Researcher: A binder here has to cover a hydrophobic patch on the target's helices while accommodating the lysine and arginine side chains around it. The target is a Rotatin N-terminal domain-containing protein from Rhodnius, possibly just one domain of it.

Target sequence: MSFMSGHKLLSRTLAISVMRNLVLNTSNKQKFIVADKLLQTISDLLLDGSIKEREIHDIALITWYLIANSHRGKNAIKAVGLASRLKFTITKDSNPNLMPLLNEILVILK

Starting minibinder: NRDARMNLMAMAIIRLLIKQAKKELDEEEEDDGEDDEEEEIIKTAIELLSMLLEILDEGLENAALAEAEDDDDD

Folding the sequences together gives this model.
Amino acid sequence: MSFMSGHKLLSRTLAISVMRNLVLNTSNKQKFIVADKLLQTISDLLLDGSIKEREIHDIALITWYLIANSHRGKNAIKAVGLASRLKFTITKDSNPNLMPLLNEILVILK
Amino acid sequence: NRDARMNLMAMAIIRLLIKQAKKELDEEEEDDGEDDEEEEIIKTAIELLSMLLEILDEGLENAALAEAEDDDDD
């Protein structure tokens, strides 16, 4: 079964996916906006050479949701450098599937 | 109520994922791993899941504190 080794090693990707799902539950959104340590952690992951495309995609979705209709969310995302790091990582990898999401994030943050 | 029940379910799942990740970390260290990158990935997963658990637990503590304040002092 070709998935045996890959199945063992996706704990970080799964953790980020869990975060994405929790952020989409609106009763928790404000708690994530003020979670500076958590936001800094995912921002730092964008500079990690081992980061996977799925992880970048989920971090971008998290960012998009937290800034939507929220001035506090925009300020928190800017404070940890998530927008600039998403732009760097997505354009560095030349990932055309993520460009529309990146562009929407950057428009909201203007 | 429903929001509290959903948070409790998420916390239970997160606790299981933390337990599984710690088990994977122990197995990776036992392999005399040349893969320091794999250990760091698992440690980051545990750190992320632990922060998520704390965020959800804080919400339950705030709800419990609100209930305690509503309980009248006789």
């Amino acid at each position: 079964m070709s998935f045996m080794s890959g199945h063992k090693l996706l704990s970080r990707t799964l953790a980020i996916s869990v975060m994405r799902n929790l952020v989409l539950n609106t009763s928790n959104k404000q708690k994530f906006i003020v979670a500076d340590k958590l936001l800094q952690t995912i921002s730092d992951l964008l500079l990690d050479g081992s980061i996977k495309e799925r992880e970048i995609h989920d971090i971008a979705l998290i960012t998009w949701y937290l800034i939507a209709n929220s001035h506090r969310g925009k300020n928190a995302i800017k404070a940890v450098g998530l927008a600039s790091r998403l732009k760097f990582t997505i354009t560095k990898d030349s990932n055309p599937n993520l460009m529309p999401l990146l562009n929407e994030i950057l428009v909201i943050l203007k | 109520n429903r929001d509290a029940r959903m948070n409790l379910m998420a916390m239970a799942i997160i606790r299981l994922l933390i337990k599984q990740a710690k088990k994977e970390l122990d197995e990776e260290e036992e392999d005399d791993g040349e893969d320091d990158e794999e250990e760091e990935i698992i440690k980051t997963a545990i750190e992320l899941l632990s922060m998520l658990l704390e965020i959800l637990d804080e919400g339950l503590e705030n709800a419990a504190l609100a209930e305690a304040e509503d309980d009248d002092d006789d």

Modeller: Every structure and binding outcome here is computed, not measured. Each step mutates the template, meaning the best binder so far, and is compared with it.

Researcher: What's the binding verdict on L52I, in the binder's helix 2?

Modeller: Indifferent: no real change is predicted, so the template stays. Leucine lies against target V18, M19, L22, F32 and L38. Isoleucine keeps only M19 and F32, yet this narrower hydrophobic contact apparently suffices.

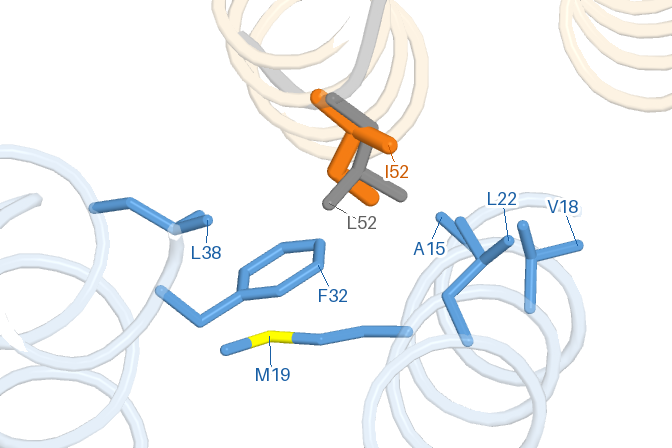
L52I beside target V18, M19, L22, F32 and L38, with the old side chain gray, the new one orange and target residues blue. Only one of the repeated predictions is pictured each time, with dashes for its possible hydrogen bonds; the description keeps to bonds found in a majority of the models.

Researcher: L48F, also in helix 2: keep or toss?

Modeller: Toss; predicted binding worsens sharply. Leucine touches target A15 and T41, whereas phenylalanine keeps A15 and trades T41 for I16, M19, L38 and I42. Meanwhile binder T44 loses target R12 and L45, and binder L52 loses target V18. The ring may fit only by displacing its neighbours.

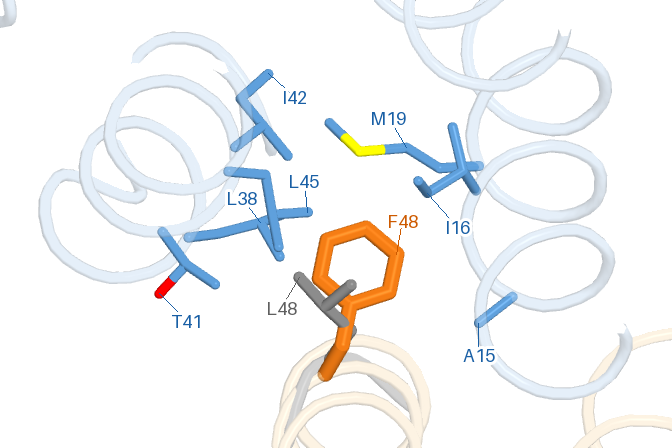
L48F with target A15, I16, M19, L38, T41 and I42.

Researcher: Could I14W, in helix 1, give a tighter hold?

Modeller: No, a far looser hold is expected. Isoleucine rests on target V18; with tryptophan, the binder has no reliable placement. The indole is plausibly too bulky here.

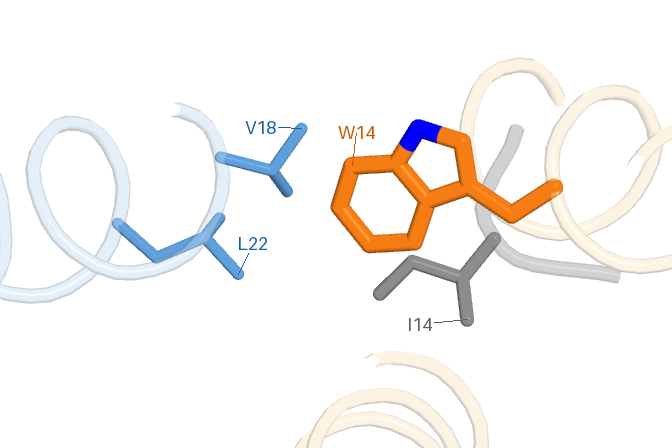
I14W near target V18 and L22.

Researcher: Is E38M/L48A, both in helix 2, a gain or a loss?

Modeller: A large predicted loss. Binder E38 has no persistent target contact, L48 meets target A15 and T41, and the variant yields no trustworthy complex. Alanine could leave a hydrophobic gap, though neither mutation is tried alone.

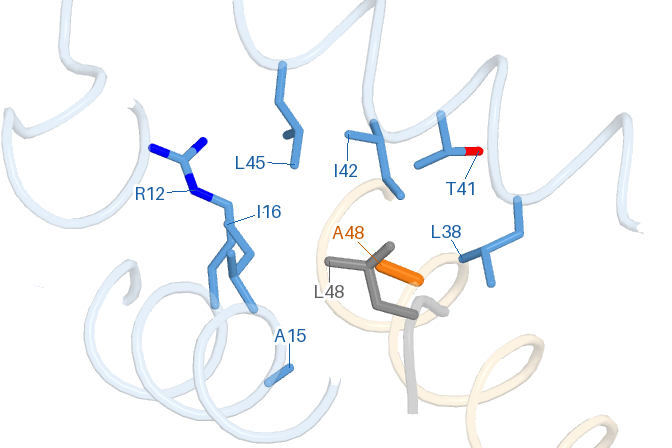
L48A with target A15, L38 and T41.

Researcher: Is I41L/L48M, on the same helix, tolerated without loss of affinity?

Modeller: No, modelled affinity falls. Binder position 41 still touches target R12, while methionine keeps target A15 but exchanges T41 for I16. Binder L49 gains target V18, but binder T44 loses target L45 and binder A45 loses target R12. The packing seems to shift unfavorably, and either mutation could be responsible.

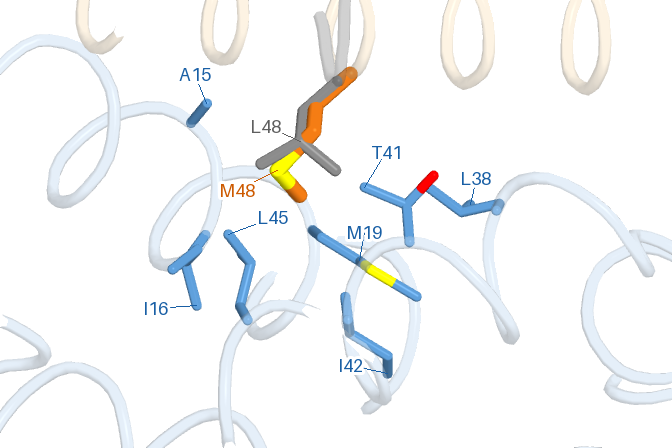
L48M with target A15, I16 and T41.

Researcher: How would binding shift if helix 2 took on A45W?

Modeller: It is predicted to weaken greatly. Alanine's methyl group tucks against target S11 and R12, and no dependable bound structure emerges with tryptophan. That suggests little spare room between the helices.

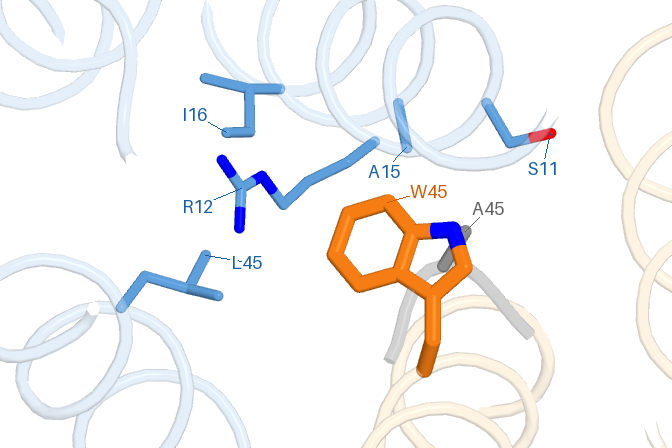
A45W beside target S11, R12 and A15.

Researcher: What's the verdict on the adjacent pair T44W/A45N?

Modeller: Unfavorable: much weaker computed binding. In the template, threonine meets target R12 and L45, and alanine meets target S11 and R12. The variant's placement is too uncertain to assign contacts. Both side chains grow, so either could crowd the interface.

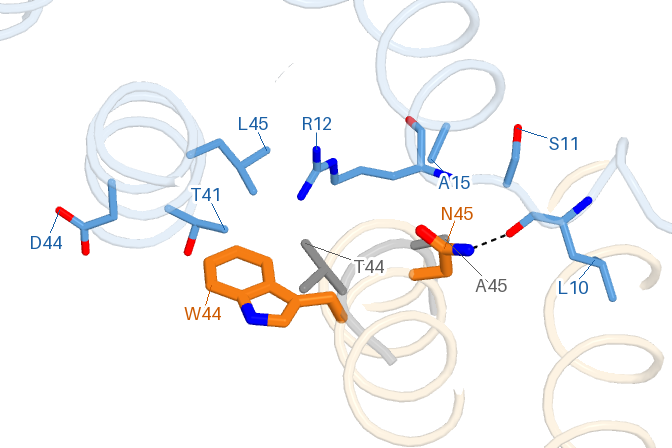
T44W/A45N with target S11, R12 and L45.

Researcher: I41T/E47Y, in helix 2: keep or toss?

Modeller: Either; predicted binding is essentially unaffected, and the template stands. Threonine preserves isoleucine's contact with target R12, while tyrosine settles against target T41, which glutamate only grazes. Both mutations may be neutral, or their effects may cancel.

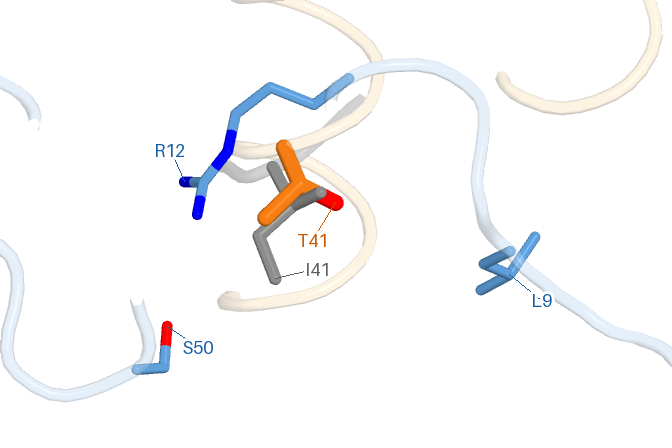
I41T near target L9, R12 and S50.

Researcher: Could L56I, further along helix 2, tighten the hold?

Modeller: No, the modelled hold stays similar, and leucine remains. Both isomers touch target L22, so this hydrophobic contact seems insensitive to where the side chain branches.

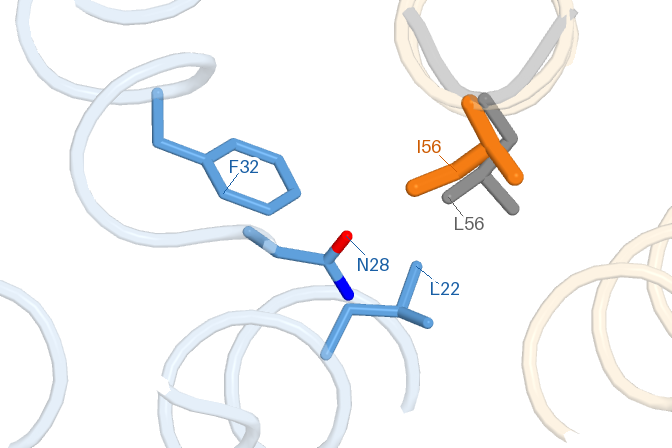
L56I with target L22, N28 and F32.

Researcher: Is E28W/A45Y a gain or a loss?

Modeller: A heavy loss, by prediction. Binder E28, in helix 1, only brushes target K8, while A45 sits against target S11 and R12. The variant has no convincing bound arrangement. Crowding at binder position 45 would agree with A45W, but E28W may contribute.

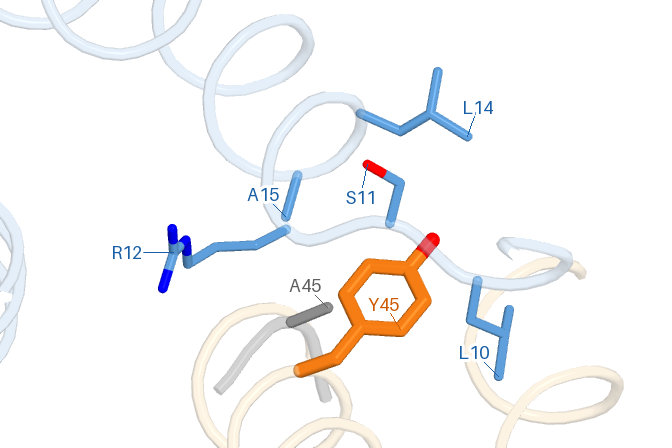
A45Y beside target S11, R12 and L14.

Researcher: Is L52V tolerated without loss of affinity?

Modeller: No, predicted affinity drops steeply. Valine retains target M19 and F32 and gives up V18, L22 and L38. The tolerated isoleucine does the same, so the contacts don't explain the difference. Valine, a carbon smaller, may fill too little space.

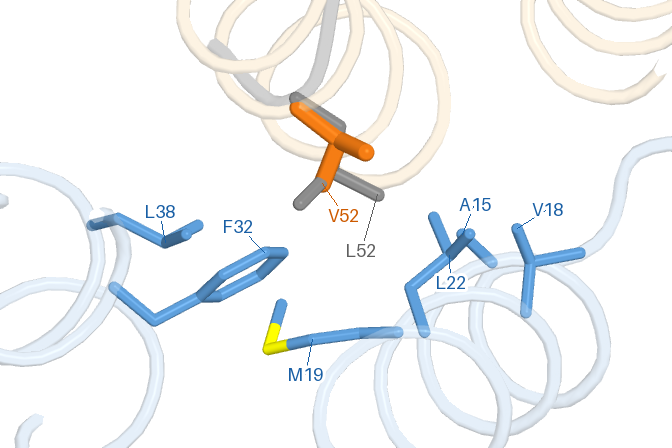
L52V among target V18, M19, L22, F32 and L38.

Researcher: How would binding shift with A45H?

Modeller: It is expected to weaken severely. Alanine's fit against target S11 and R12 gives way to a complex that can't be modelled reliably. As with the other larger replacements here, size is the likely obstacle.

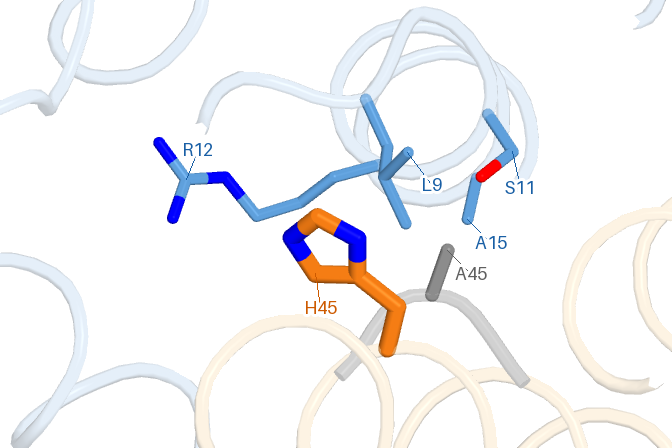
A45H near target S11, R12 and A15.

Researcher: What's the binding verdict on L48I?

Modeller: Favorable: stronger predicted binding, and this becomes the template. Isoleucine touches target A15 and T41 just as leucine does, and binder L52 even loses target F32, so the contacts don't account for the gain. Branching nearer the backbone may fit this spot better at the same volume.

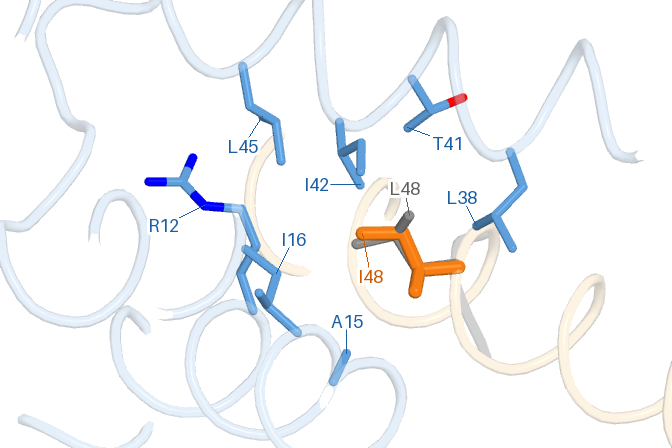
L48I with target A15, I16, L38 and T41.

Researcher: L8I/A21F, both in helix 1: keep or toss?

Modeller: Keep; computed binding improves, and both join L48I in the template. Binder position 8 has no lasting target contact before or after. Alanine at 21 has none either, but phenylalanine reaches target S11. The ring may bury extra surface, although L8I could help indirectly, and their contributions aren't separated.

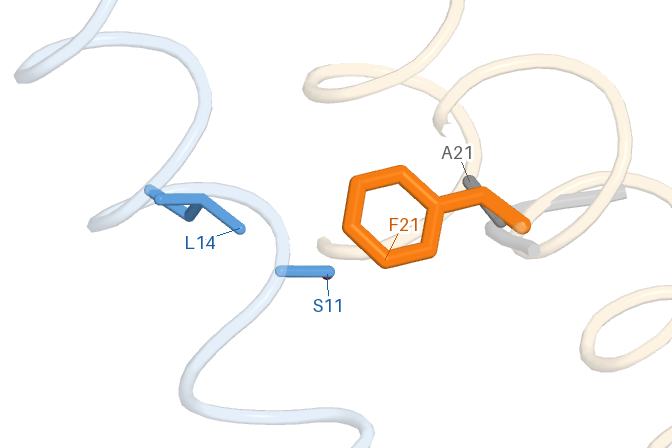
A21F beside target S11 and L14.

Researcher: Could E24D, in helix 1, give a tighter hold?

Modeller: No, a similar hold is predicted, so glutamate stays. It lies against target H7 and hydrogen-bonds to it. The shorter aspartate touches target K8 instead, and binder E27 gains a salt bridge to that lysine. One polar interaction may offset the other.

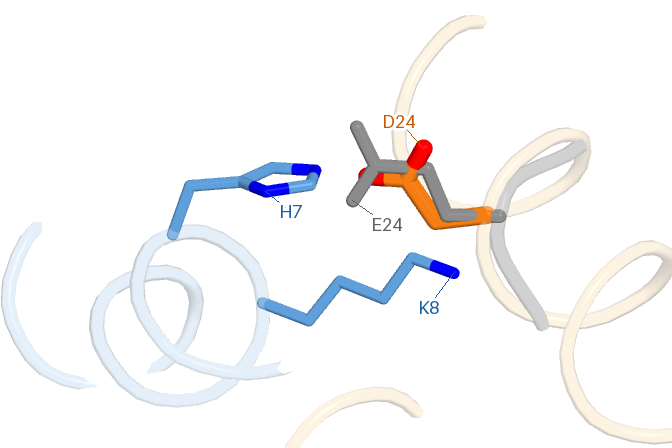
E24D with target H7 and K8.

Researcher: Is E27A/I48H a gain or a loss?

Modeller: A large modelled loss. Binder E27, in helix 1, lacks a stable target partner, whereas I48 meets target A15 and T41. The variant finds no credible position on the target. A polar ring probably suits position 48 poorly, though E27A can't be excluded.

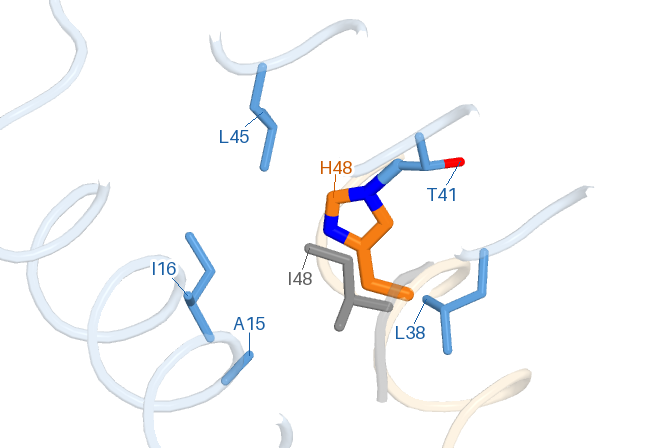
I48H among target A15, L38 and T41.

Researcher: Is E24D/I42L tolerated without loss of affinity?

Modeller: Yes, with predicted affinity about unchanged; neither is carried forward. Here aspartate keeps the hydrogen bond to target H7 while its packing moves to K8, and binder E27 again forms a salt bridge with that lysine. In helix 2, leucine touches target K8 as isoleucine does. This region seems to accept alternative arrangements.

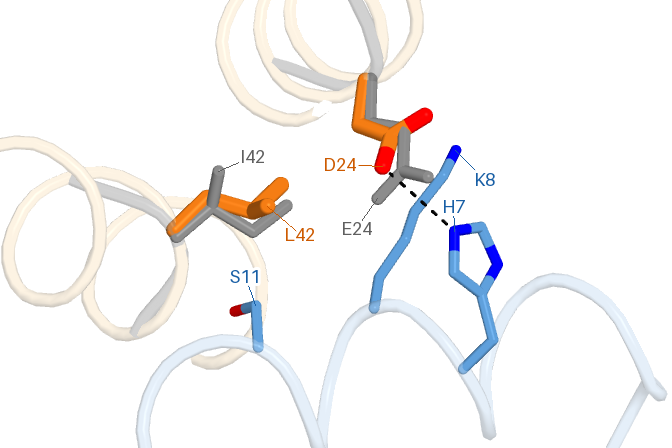
E24D/I42L near target H7, K8 and S11.

Researcher: How would binding shift with E47K/L65A?

Modeller: Hardly at all in the prediction, so the template is retained. Glutamate skims target K37 and T41, while lysine rests on T41. Binder position 65, in helix 3, has no consistent target contact either way. The tolerated reversal suggests that charge at binder position 47 matters little.

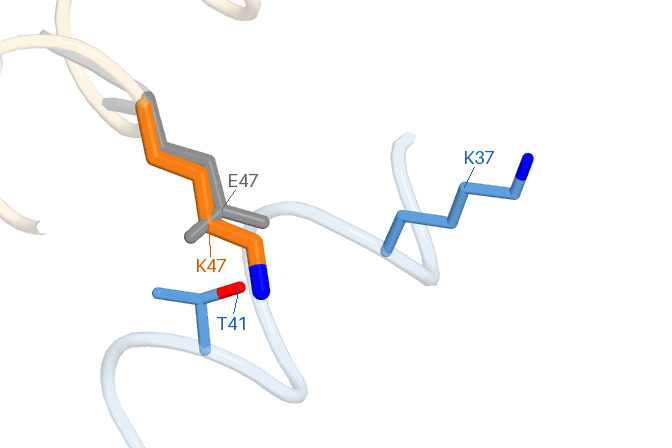
E47K with target K37 and T41.

Researcher: Which design comes out best overall?

Modeller: The one carrying L8I/A21F/L48I, which has better predicted binding than the start and a confidently modelled interface.

Final sequence: NRDARMNIMAMAIIRLLIKQFKKELDEEEEDDGEDDEEEEIIKTAIEILSMLLEILDEGLENAALAEAEDDDDD

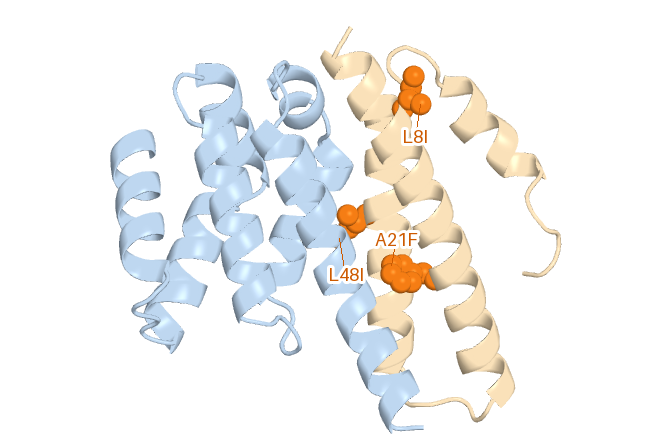
The whole final complex, with the target pale blue, the binder pale orange and the L8I/A21F/L48I side chains as orange spheres.

Researcher: What does this target want from a binder?

Modeller: The predictions favor a closely fitted, mostly aliphatic face on helix 2. Binder position 45 is best left as alanine, against target S11 and R12. Position 48 prefers isoleucine against target A15 and T41, and position 52 wants the bulk of leucine or isoleucine near target M19. Binder L49, M51, I55 and L56 extend this hydrophobic face, while I41 and T44 lie against target R12.

On helix 1, binder I14 and L17 cover target V18 and L14, and binder F21, favored together with I8, reaches target S11. Acidic residues supply the polar links: binder D3 and E24 hydrogen-bond to target S27 and H7 respectively, and binder E28 forms a salt bridge with target K8.

The predictions allow some latitude at binder positions 24, 41, 42, 47 and 56. They argue against enlarging A45, shrinking L52 to valine or placing tryptophan at 14. At 48 they disfavor phenylalanine, and also alanine, methionine and histidine, although those appear only alongside another mutation.